# Fitting a Nanobody to a Mixed Greasy and Charged Groove

The site on this target sets a chemical problem: greasy and aromatic side chains lie among acids, bases and polar groups, so a binder must bury hydrophobic surface without stranding a charge. The target is a putative chaperone protein from Escherichia coli, and the binder is a nanobody. Every structure and every binding outcome below is computed; none has been measured in a laboratory.

Target sequence: MGQGDAMYELGKYYLTNNDDPENNAEAIQWLTGAAQRGRIEAIFLLAEMYLYGTKDIAKDENHALHWYEKATRLGSTEAQHQTAAMYAQGTGTKIDNKQAWMWLTIAGNNNPWIEKDALRCLMSEQDIQDAEQTAANCKRLLRI

Starting nanobody: EVQLVESGGGLVQAGGSLRLSCVASGINANLLPAAWYRQPPGNERDWVATIGKFYTEYADSVKGRFTVSRDNAKNTLYLQMNSLEPEDTATYYCWDLKTQIWGQGTLVTVSS

Predicted structure:
């Protein structure tokens, strides 16, 4: 079991054994460590916790986007779709149709929350060309 | 107020199948991410399965036999349990991340 895997298991343990108020802080500390080491499930769990909030964690959509972007750069198609939707909708960020288009291009057009054709209506042709170039560069550099 | 109610437990012969349900009621429980845990008689609560928006995970002891799933429209979490063994005997609990609340459990007994 890798170090990130052990951290993730500890994070889950503290999340579900929350009789002690200090366990929530422990959970986040361990989950954050696992997420920093690229354990994708820890990244998604933290992202969801910040996106919706929990009883002990205030909603913070910007922080959620930070974690979704990490999963996106690691090649997760699902995270790429989520990140694109967040940029298109202004969730945790200022609306950025070029970023949204870029990640939709990398992930594919079957996004469950936004349509690429609808996004095109909000973008200039230059914006689309810039986003397409950025997508191509990103795929090559990140090997995704 | 948020409540998680498990159902579908009961007595089943070894090799049989059972489907557990967990229904969330209340404004903020969304069962995504959510998890199934089980507590064998006289033992600690053990993790069984987790379902997130983009992933599922299973304990080694149940991989290939159990499947976690979710029905968004019904706000319901499921655990399909196949090829049951006596060692699967336990009270099964669901847990919702957003509310961090446990259900009250449903007993599964697997006989020889």
């Amino acid at each position: 079991m890798g170090q990130g895997d052990a951290m993730y298991e500890l994070g889950k343990y503290y999340l579900t054994n929350n009789d002690d108020p200090e366990n929530n802080a422990e959970a986040i500390q361990w989950l954050t460590g696992a997420a920093q080491r690229g354990r994708i499930e820890a990244i998604f769990l933290l992202a969801e916790m910040y996106l919706y909030g929990t009883k002990d964690i205030a909603k913070d959509e910007n922080h959620a986007l930070h974690w979704y972007e990490k999963a996106t750069r690691l090649g997760s198609t699902e995270a790429q779709h989520q990140t694109a939707a967040m940029y298109a909708q202004g969730t945790g960020t200022k609306i950025d149709n070029k970023q949204a288009w870029m990640w939709l291009t990398i992930a594919g057009n079957n996004n469950p929350w936004i349509e690429k054709d609808a996004l095109r209506c909000l973008m200039s042709e230059q914006d689309i060309q810039d986003a397409e170039q950025t997508a191509a560069n990103c795929k090559r550099l990140l090997r995704i | 107020e948020v409540q998680l109610v498990e159902s579908g437990g009961g007595l089943v012969q070894a090799g049989g199948s059972l489907r557990l349900s967990c229904v969330a009621s209340g404004i903020n429980a969304n069962l995504l991410p959510a998890a199934w845990y089980r507590q064998p008689p006289g033992n600690e609560r053990d993790w069984v399965a987790t379902i997130g928006k983009f992933y599922t995970e299973y304990a080694d002891s149940v991989k290939g036999r159990f499947t976690v799933s979710r029905d968004n429209a019904k706000n319901t979490l499921y655990l399909q349990m196949n090829s049951l063994e006596p060692e699967d005997t336990a009270t099964y609990y669901c847990w919702d991340l957003k509310t961090q609340i446990w259900g009250q459990g449903t007993l599964v007994t697997v006989s020889s």

Residues are numbered sequentially along each chain. On the target, helices supply L15, F44, L45, E48, M49, Y52, Y68, E78 and Q82, while loops supply N18, T54, K55, D56 and W113. The nanobody meets them mostly through its three variable loops, CDR1 to CDR3. Each candidate carries one substitution in the template, the best design so far. The starting nanobody is the first template.

## Q100N

Q: Q100, in CDR3, hydrogen-bonds to the target's N24 and T54. Asparagine keeps the amide but is one carbon shorter. Does the shorter side chain serve as well?

A: The candidate is a far poorer predicted binder, and the template stays. The model finds no dependable placement for the complex, so N100 has no contacts to compare. Perhaps the shorter side chain cannot reach the partners that Q100 reaches.

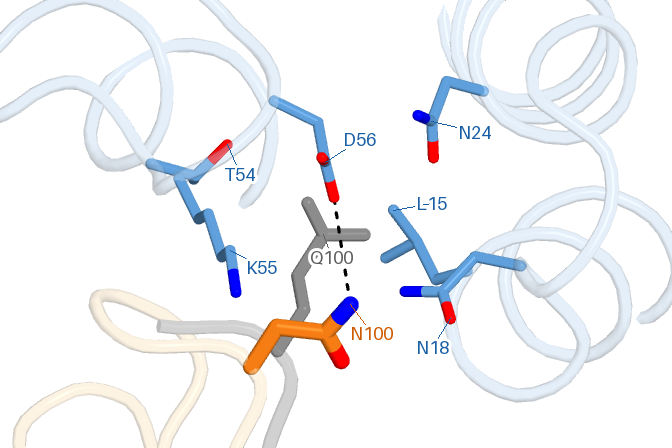
Close-up of Q100N, with the old side chain gray, the new one orange and the target's L15, N18, N24, T54, K55 and D56 blue. Here and below, any dashes link polar atoms that lie close in one sampled model; the text follows the consensus of the predictions, so the two can differ.

## Y55T

Q: Y55, in CDR2, lies against the target's E41 and F44. What happens when threonine replaces this aromatic ring?

A: This is a far poorer predicted binder, so Y55 remains. The modelled complex is too uncertain to assign contacts to T55. A likely reason is the lost ring, since threonine offers much less surface to F44.

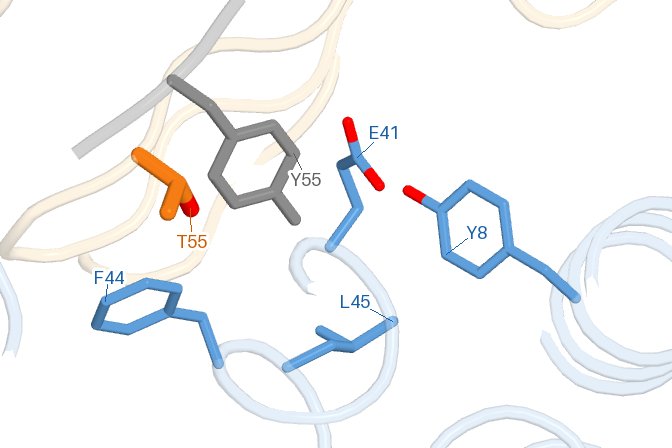
Close-up of Y55T, with the target's Y8, E41, F44 and L45.

## P33N

Q: P33, in CDR1, touches the target's L45 and E48. Asparagine swaps a nonpolar ring for a polar amide. Is that a gain beside a leucine and a glutamate?

A: The candidate is a better predicted binder and becomes the template. N33 hydrogen-bonds to E48 and stays in contact with it, though the L45 contact goes. Nearby, the binder's L32 now meets the target's Y52. The amide probably suits the acidic E48 better than proline, which has no polar side chain.

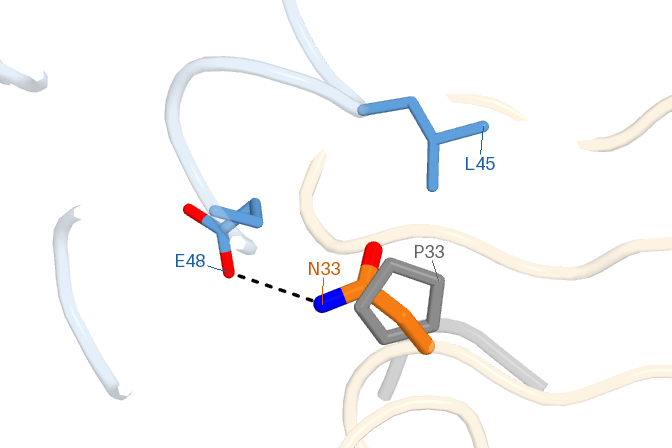
Close-up of P33N, with the target's L45 and E48.

## K98Q

Q: In the new template, the side chain of K98, in CDR3, hydrogen-bonds to the backbone of the target's Y52, and its own backbone pairs with that of K55. Glutamine removes the positive charge. Does the position need it?

A: With Q98 the design is a better predicted binder, and it becomes the template. Both hydrogen bonds persist. Elsewhere, the backbone of K53 gains a hydrogen bond to E48, while Q100 gains contact with K55 but gives up hydrogen bonds to T54 and the backbone of L15. Removing a positive charge near the target's K55 may help, but the contacts do not settle the matter.

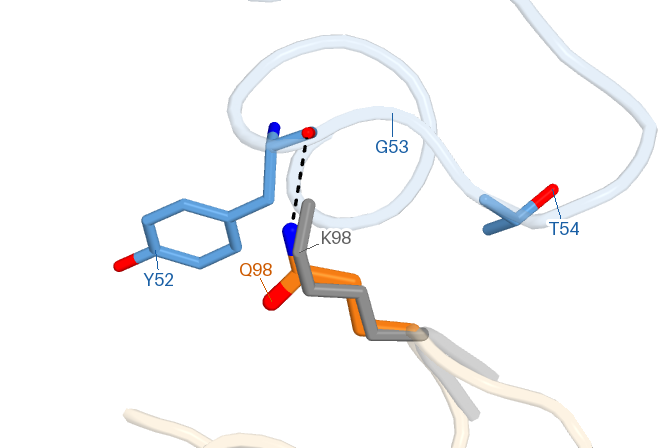
Close-up of K98Q, with the target's Y52, G53 and T54.

## Q100E

Q: Q100 now hydrogen-bonds to the target's N18 and rests against K55. Glutamate is nearly the same size but negatively charged. Can it stand in?

A: It is a far poorer predicted binder, and Q100 is kept. No trustworthy arrangement emerges, so any pairing between E100 and K55 remains unseen. With size almost unchanged, the added negative charge is the likeliest culprit.

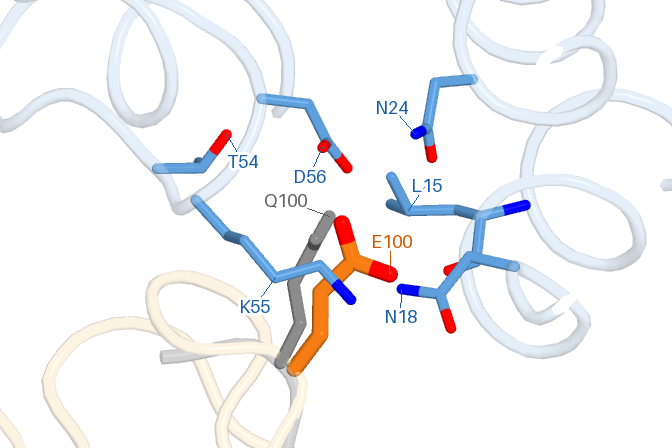
Close-up of Q100E, laid onto the earlier design's pose, with the target's L15, N18, N24, T54, K55 and D56.

## L97S

Q: L97, in CDR3, touches the target's L15, L45, M49 and T54. Serine is small and polar. How much does the leucine matter?

A: A great deal, by this prediction: the candidate is a far poorer predicted binder and the template is unchanged. The model gives no firm position from which to read the contacts of S97. Serine probably cannot replace leucine's greasy surface among L15, L45 and M49.

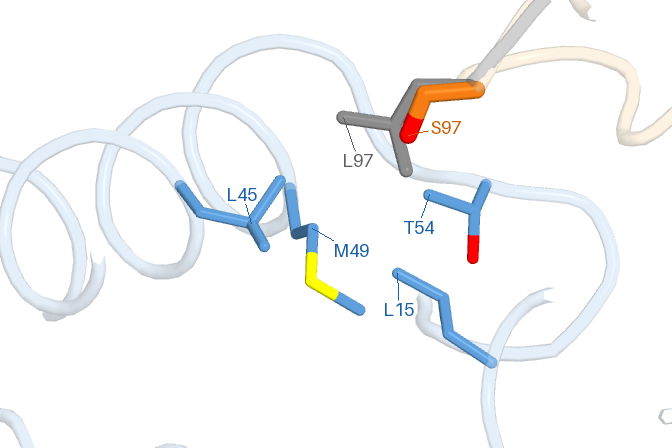
Close-up of L97S, laid onto the earlier design's pose, with the target's L15, L45, M49 and T54.

## F54W

Q: F54, in CDR2, contacts the target's F44, Y68, E78, Q82 and W113. Would the larger aromatic surface of tryptophan fill this pocket better?

A: The larger ring makes a far poorer predicted binder, so F54 stays. W54 keeps the contacts with F44, E78, Q82 and W113 but loses Y68, and the K53 backbone loses its hydrogen bond to E48. The pocket may simply have too little room for the extra bulk.

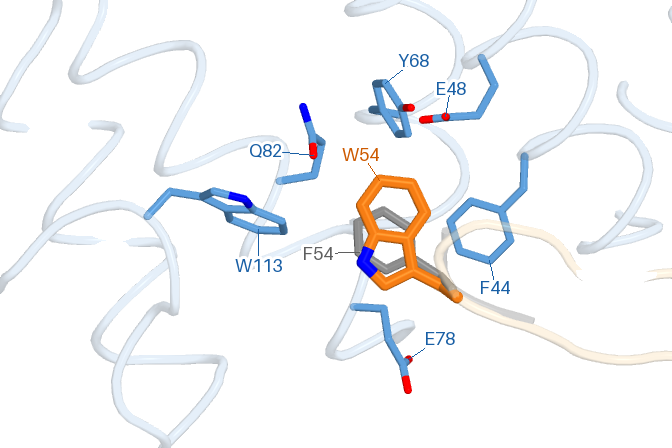
Close-up of F54W, with the target's F44, E48, Y68, E78, Q82 and W113.

## F54I

Q: The same F54, with the same five neighbors, can instead become isoleucine, which is smaller and greasy but not aromatic. Does the pocket need a ring?

A: Apparently not: this is a better predicted binder, and I54 enters the template. It touches all five of the target residues that F54 did. K53 gains contact with Q82, and Y55 exchanges E41 for E48. A compact hydrophobic side chain may suit the pocket better than a bulky ring.

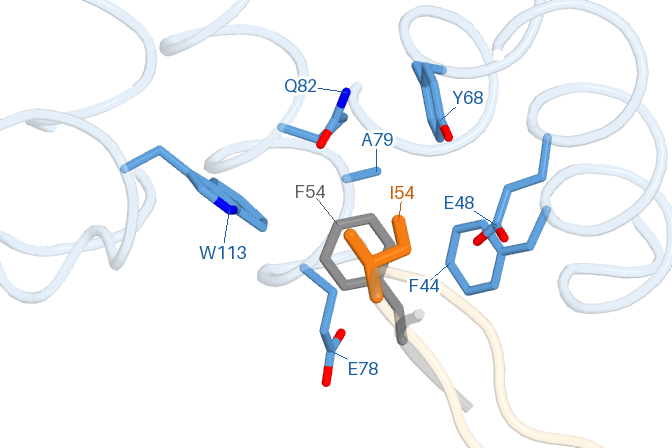
Close-up of F54I, with the target's F44, E48, Y68, E78, A79, Q82 and W113.

## K53R

Q: K53, in CDR2, hydrogen-bonds to the target's Q82, touches Q82 and W113, and uses its backbone to hydrogen-bond to E48. Arginine keeps the positive charge on a larger group. Does it hold on better?

A: Despite a richer set of contacts, the candidate is a poorer predicted binder, and K53 is retained. R53 forms a salt bridge with E48 and hydrogen bonds to Y52, Y68 and Q82. Against that, it loses W113, Y55 loses E48, and Q98 loses its hydrogen bond to the backbone of Y52. The contacts alone do not explain why the losses should outweigh the gains.

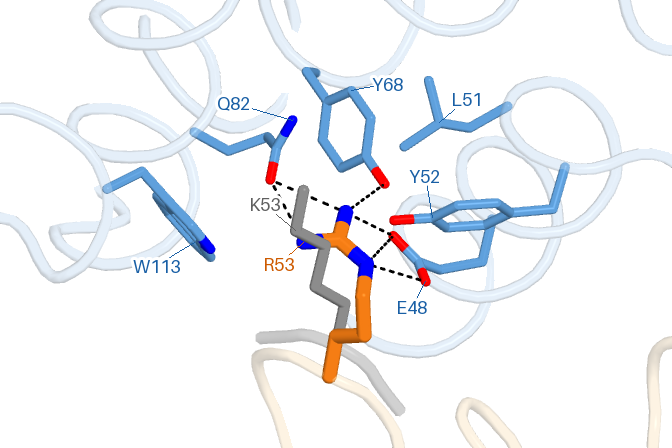
Close-up of K53R, with the target's E48, L51, Y52, Y68, Q82 and W113.

## N33D

Q: N33 hydrogen-bonds to the target's E48. Aspartate has nearly the same shape but carries a negative charge. Will E48 accept it?

A: The result is a far poorer predicted binder, and N33 stays. The prediction leaves D33 without a reliable position. Repulsion between two acids, D33 and E48, is the natural suspicion.

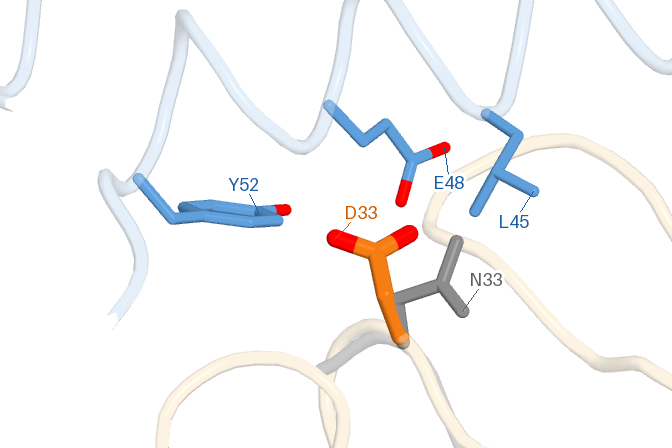
Close-up of N33D, laid onto the earlier design's pose, with the target's L45, E48 and Y52.

## Q100Y

Q: In the current template, Q100 rests against the target's K55, and its backbone hydrogen-bonds to N18. What does a large aromatic side chain do here?

A: It leaves predicted binding about level, so the template keeps Q100. Y100 touches L15, N18, T54, K55 and D56 and hydrogen-bonds to T54 and D56, while K53 gains contact with Y52. Tyrosine is large and neutral, which may be why it is tolerated, but its added contacts bring no clear predicted gain.

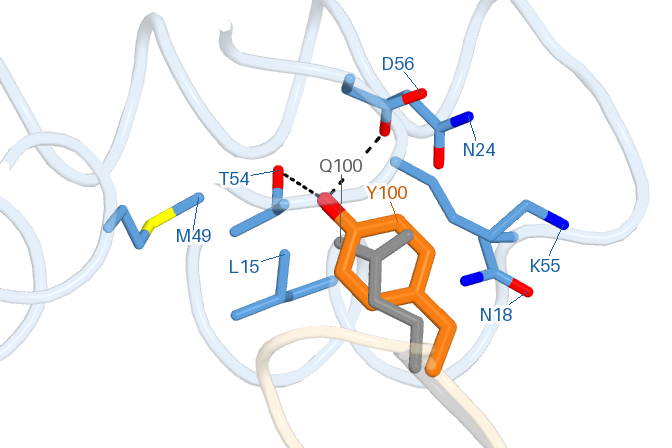
Close-up of Q100Y, with the target's L15, N18, N24, M49, T54, K55 and D56.

## I54V

Q: I54 fills the pocket formed by the target's F44, Y68, E78, Q82 and W113. Valine is also greasy and branched, but one carbon smaller. Is that carbon needed?

A: As a predicted binder the candidate is roughly equal, and I54 is kept. V54 still meets F44, Y68 and Q82 but not E78 or W113. Its backbone gains a hydrogen bond to E48, and Q100 gains one to the backbone of L15. These gains may offset the contact lost with the smaller side chain.

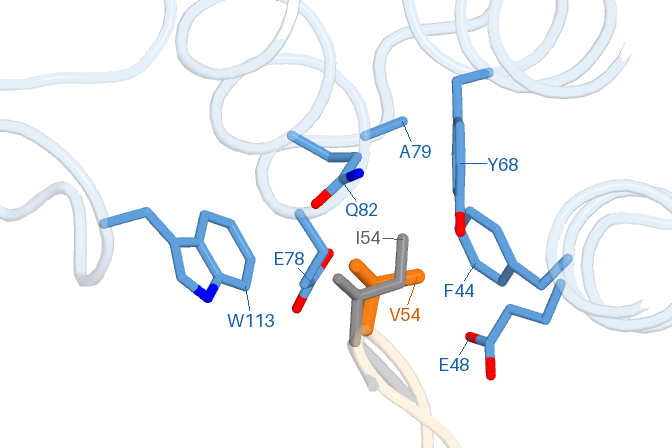
Close-up of I54V, with the target's F44, E48, Y68, E78, A79, Q82 and W113.

## W95F

Q: W95, in CDR3, lies against the target's L15 and T16. Phenylalanine stays aromatic but is smaller. Is any aromatic ring enough?

A: The smaller ring gives a poorer predicted binder, and W95 stays. F95 touches T16 but not L15. Elsewhere N33 loses its hydrogen bond to E48 and L97 loses M49 and T54, even as I54, Y55 and Q100 each gain a contact. Reduced reach toward L15 is a plausible cause.

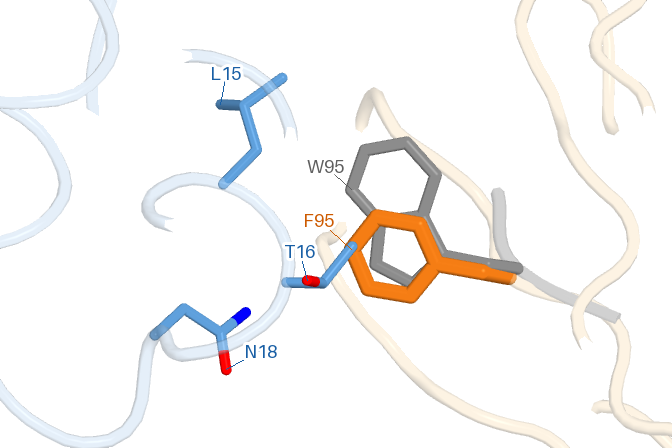
Close-up of W95F, with the target's L15, T16 and N18.

## L97T

Q: L97 now touches the target's L15, L45, E48, M49 and T54. Threonine is branched but smaller, with a hydroxyl group. Is it greasy enough?

A: It yields a far poorer predicted binder, leaving L97 in place. The complex cannot be modelled with assurance, so T97 shows no usable contacts. Threonine probably gives too little hydrophobic surface to this greasy patch.

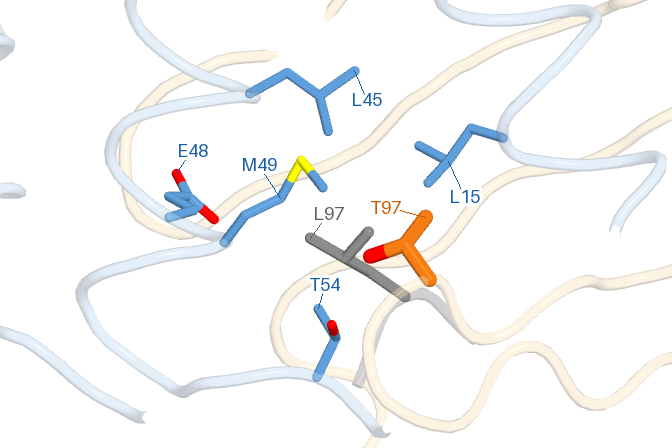
Close-up of L97T, laid onto the earlier design's pose, with the target's L15, L45, E48, M49 and T54.

## Y55A

Q: Y55 now rests against the target's F44 and E48. Alanine removes nearly the whole side chain. Can the neighboring residues make up for it?

A: Not in this prediction, which makes the candidate a far poorer predicted binder and keeps Y55. How A55 would sit remains unresolved. Losing the ring's broad surface is the likely reason.

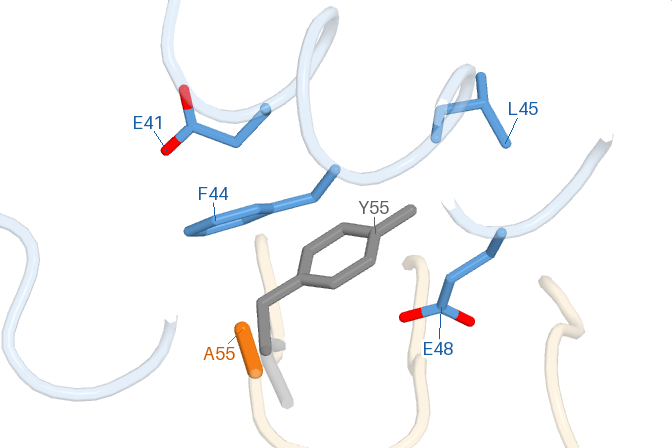
Close-up of Y55A, laid onto the earlier design's pose, with the target's E41, F44, L45 and E48.

## L97R

Q: L97 has the same five target neighbors, including the acidic E48. Arginine is long and positively charged. Could attraction to E48 repay the lost leucine?

A: The candidate is a far poorer predicted binder, and the template holds. No pairing with E48 can be claimed, because the model does not place R97 reliably. A charge among L15, L45 and M49 is probably costly to bury.

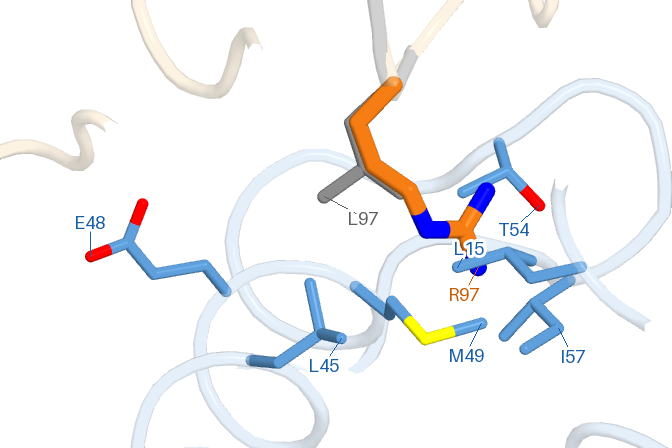
Close-up of L97R, laid onto the earlier design's pose, with the target's L15, L45, E48, M49, T54 and I57.

## L97E

Q: Glutamate puts the opposite charge at L97, beside the same L15, L45, E48, M49 and T54 of the target. How does it fare?

A: This too is a far poorer predicted binder, and L97 is kept. Again the model offers no secure view of the new side chain. An acid is poorly matched to the greasy neighbors and may also be repelled by E48.

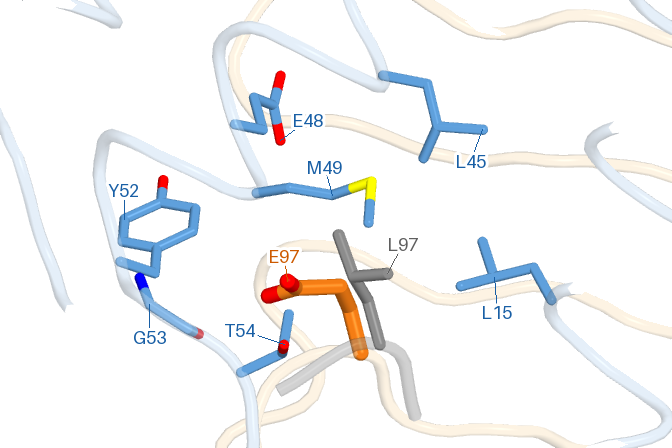
Close-up of L97E, laid onto the earlier design's pose, with the target's L15, L45, E48, M49, Y52, G53 and T54.

## The best design

The best design carries P33N, K98Q and F54I, and is a far better predicted binder than the starting nanobody.

Final nanobody: EVQLVESGGGLVQAGGSLRLSCVASGINANLLNAAWYRQPPGNERDWVATIGKIYTEYADSVKGRFTVSRDNAKNTLYLQMNSLEPEDTATYYCWDLQTQIWGQGTLVTVSS

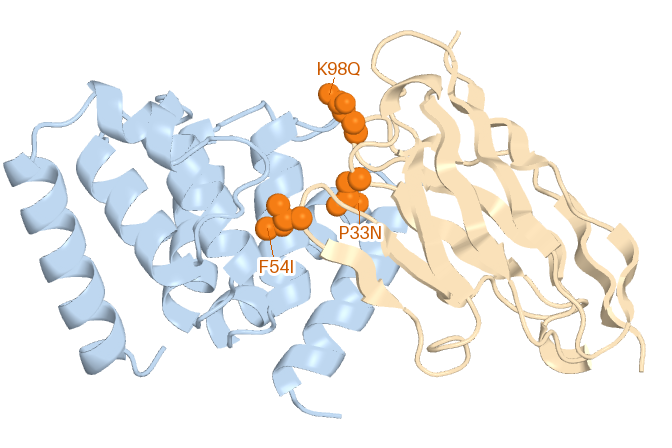
The whole final complex, with the target pale blue, the binder pale orange and the side chains that differ from the start shown as orange spheres.

## What this target wants from a binder

The predictions favor a greasy anchor at position 97, where leucine meets L15, L45 and M49; small polar and charged replacements all fare far worse. Position 54 favors a compact, branched hydrophobic residue, with isoleucine and valine about equal and tryptophan far poorer than the original phenylalanine. Position 55 favors tyrosine over small side chains, although no other aromatic is tested there. At 95, tryptophan is preferred to phenylalanine.

Polar positions are just as particular. Beside E48, position 33 favors neutral asparagine over proline or aspartate. Position 100 accepts glutamine or tyrosine, but not the shorter asparagine or the charged glutamate. Glutamine is preferred to lysine at 98 and lysine to arginine at 53, though the reasons are less clear.

What to avoid, then, is a new acid at 33, 97 or 100, a polar group in the greasy patch, or extra bulk at 54. Acids are not excluded everywhere: E57 forms a modelled salt bridge with the target's R39, but no substitution tests it. K53R adds a caution: more contacts need not mean stronger predicted binding.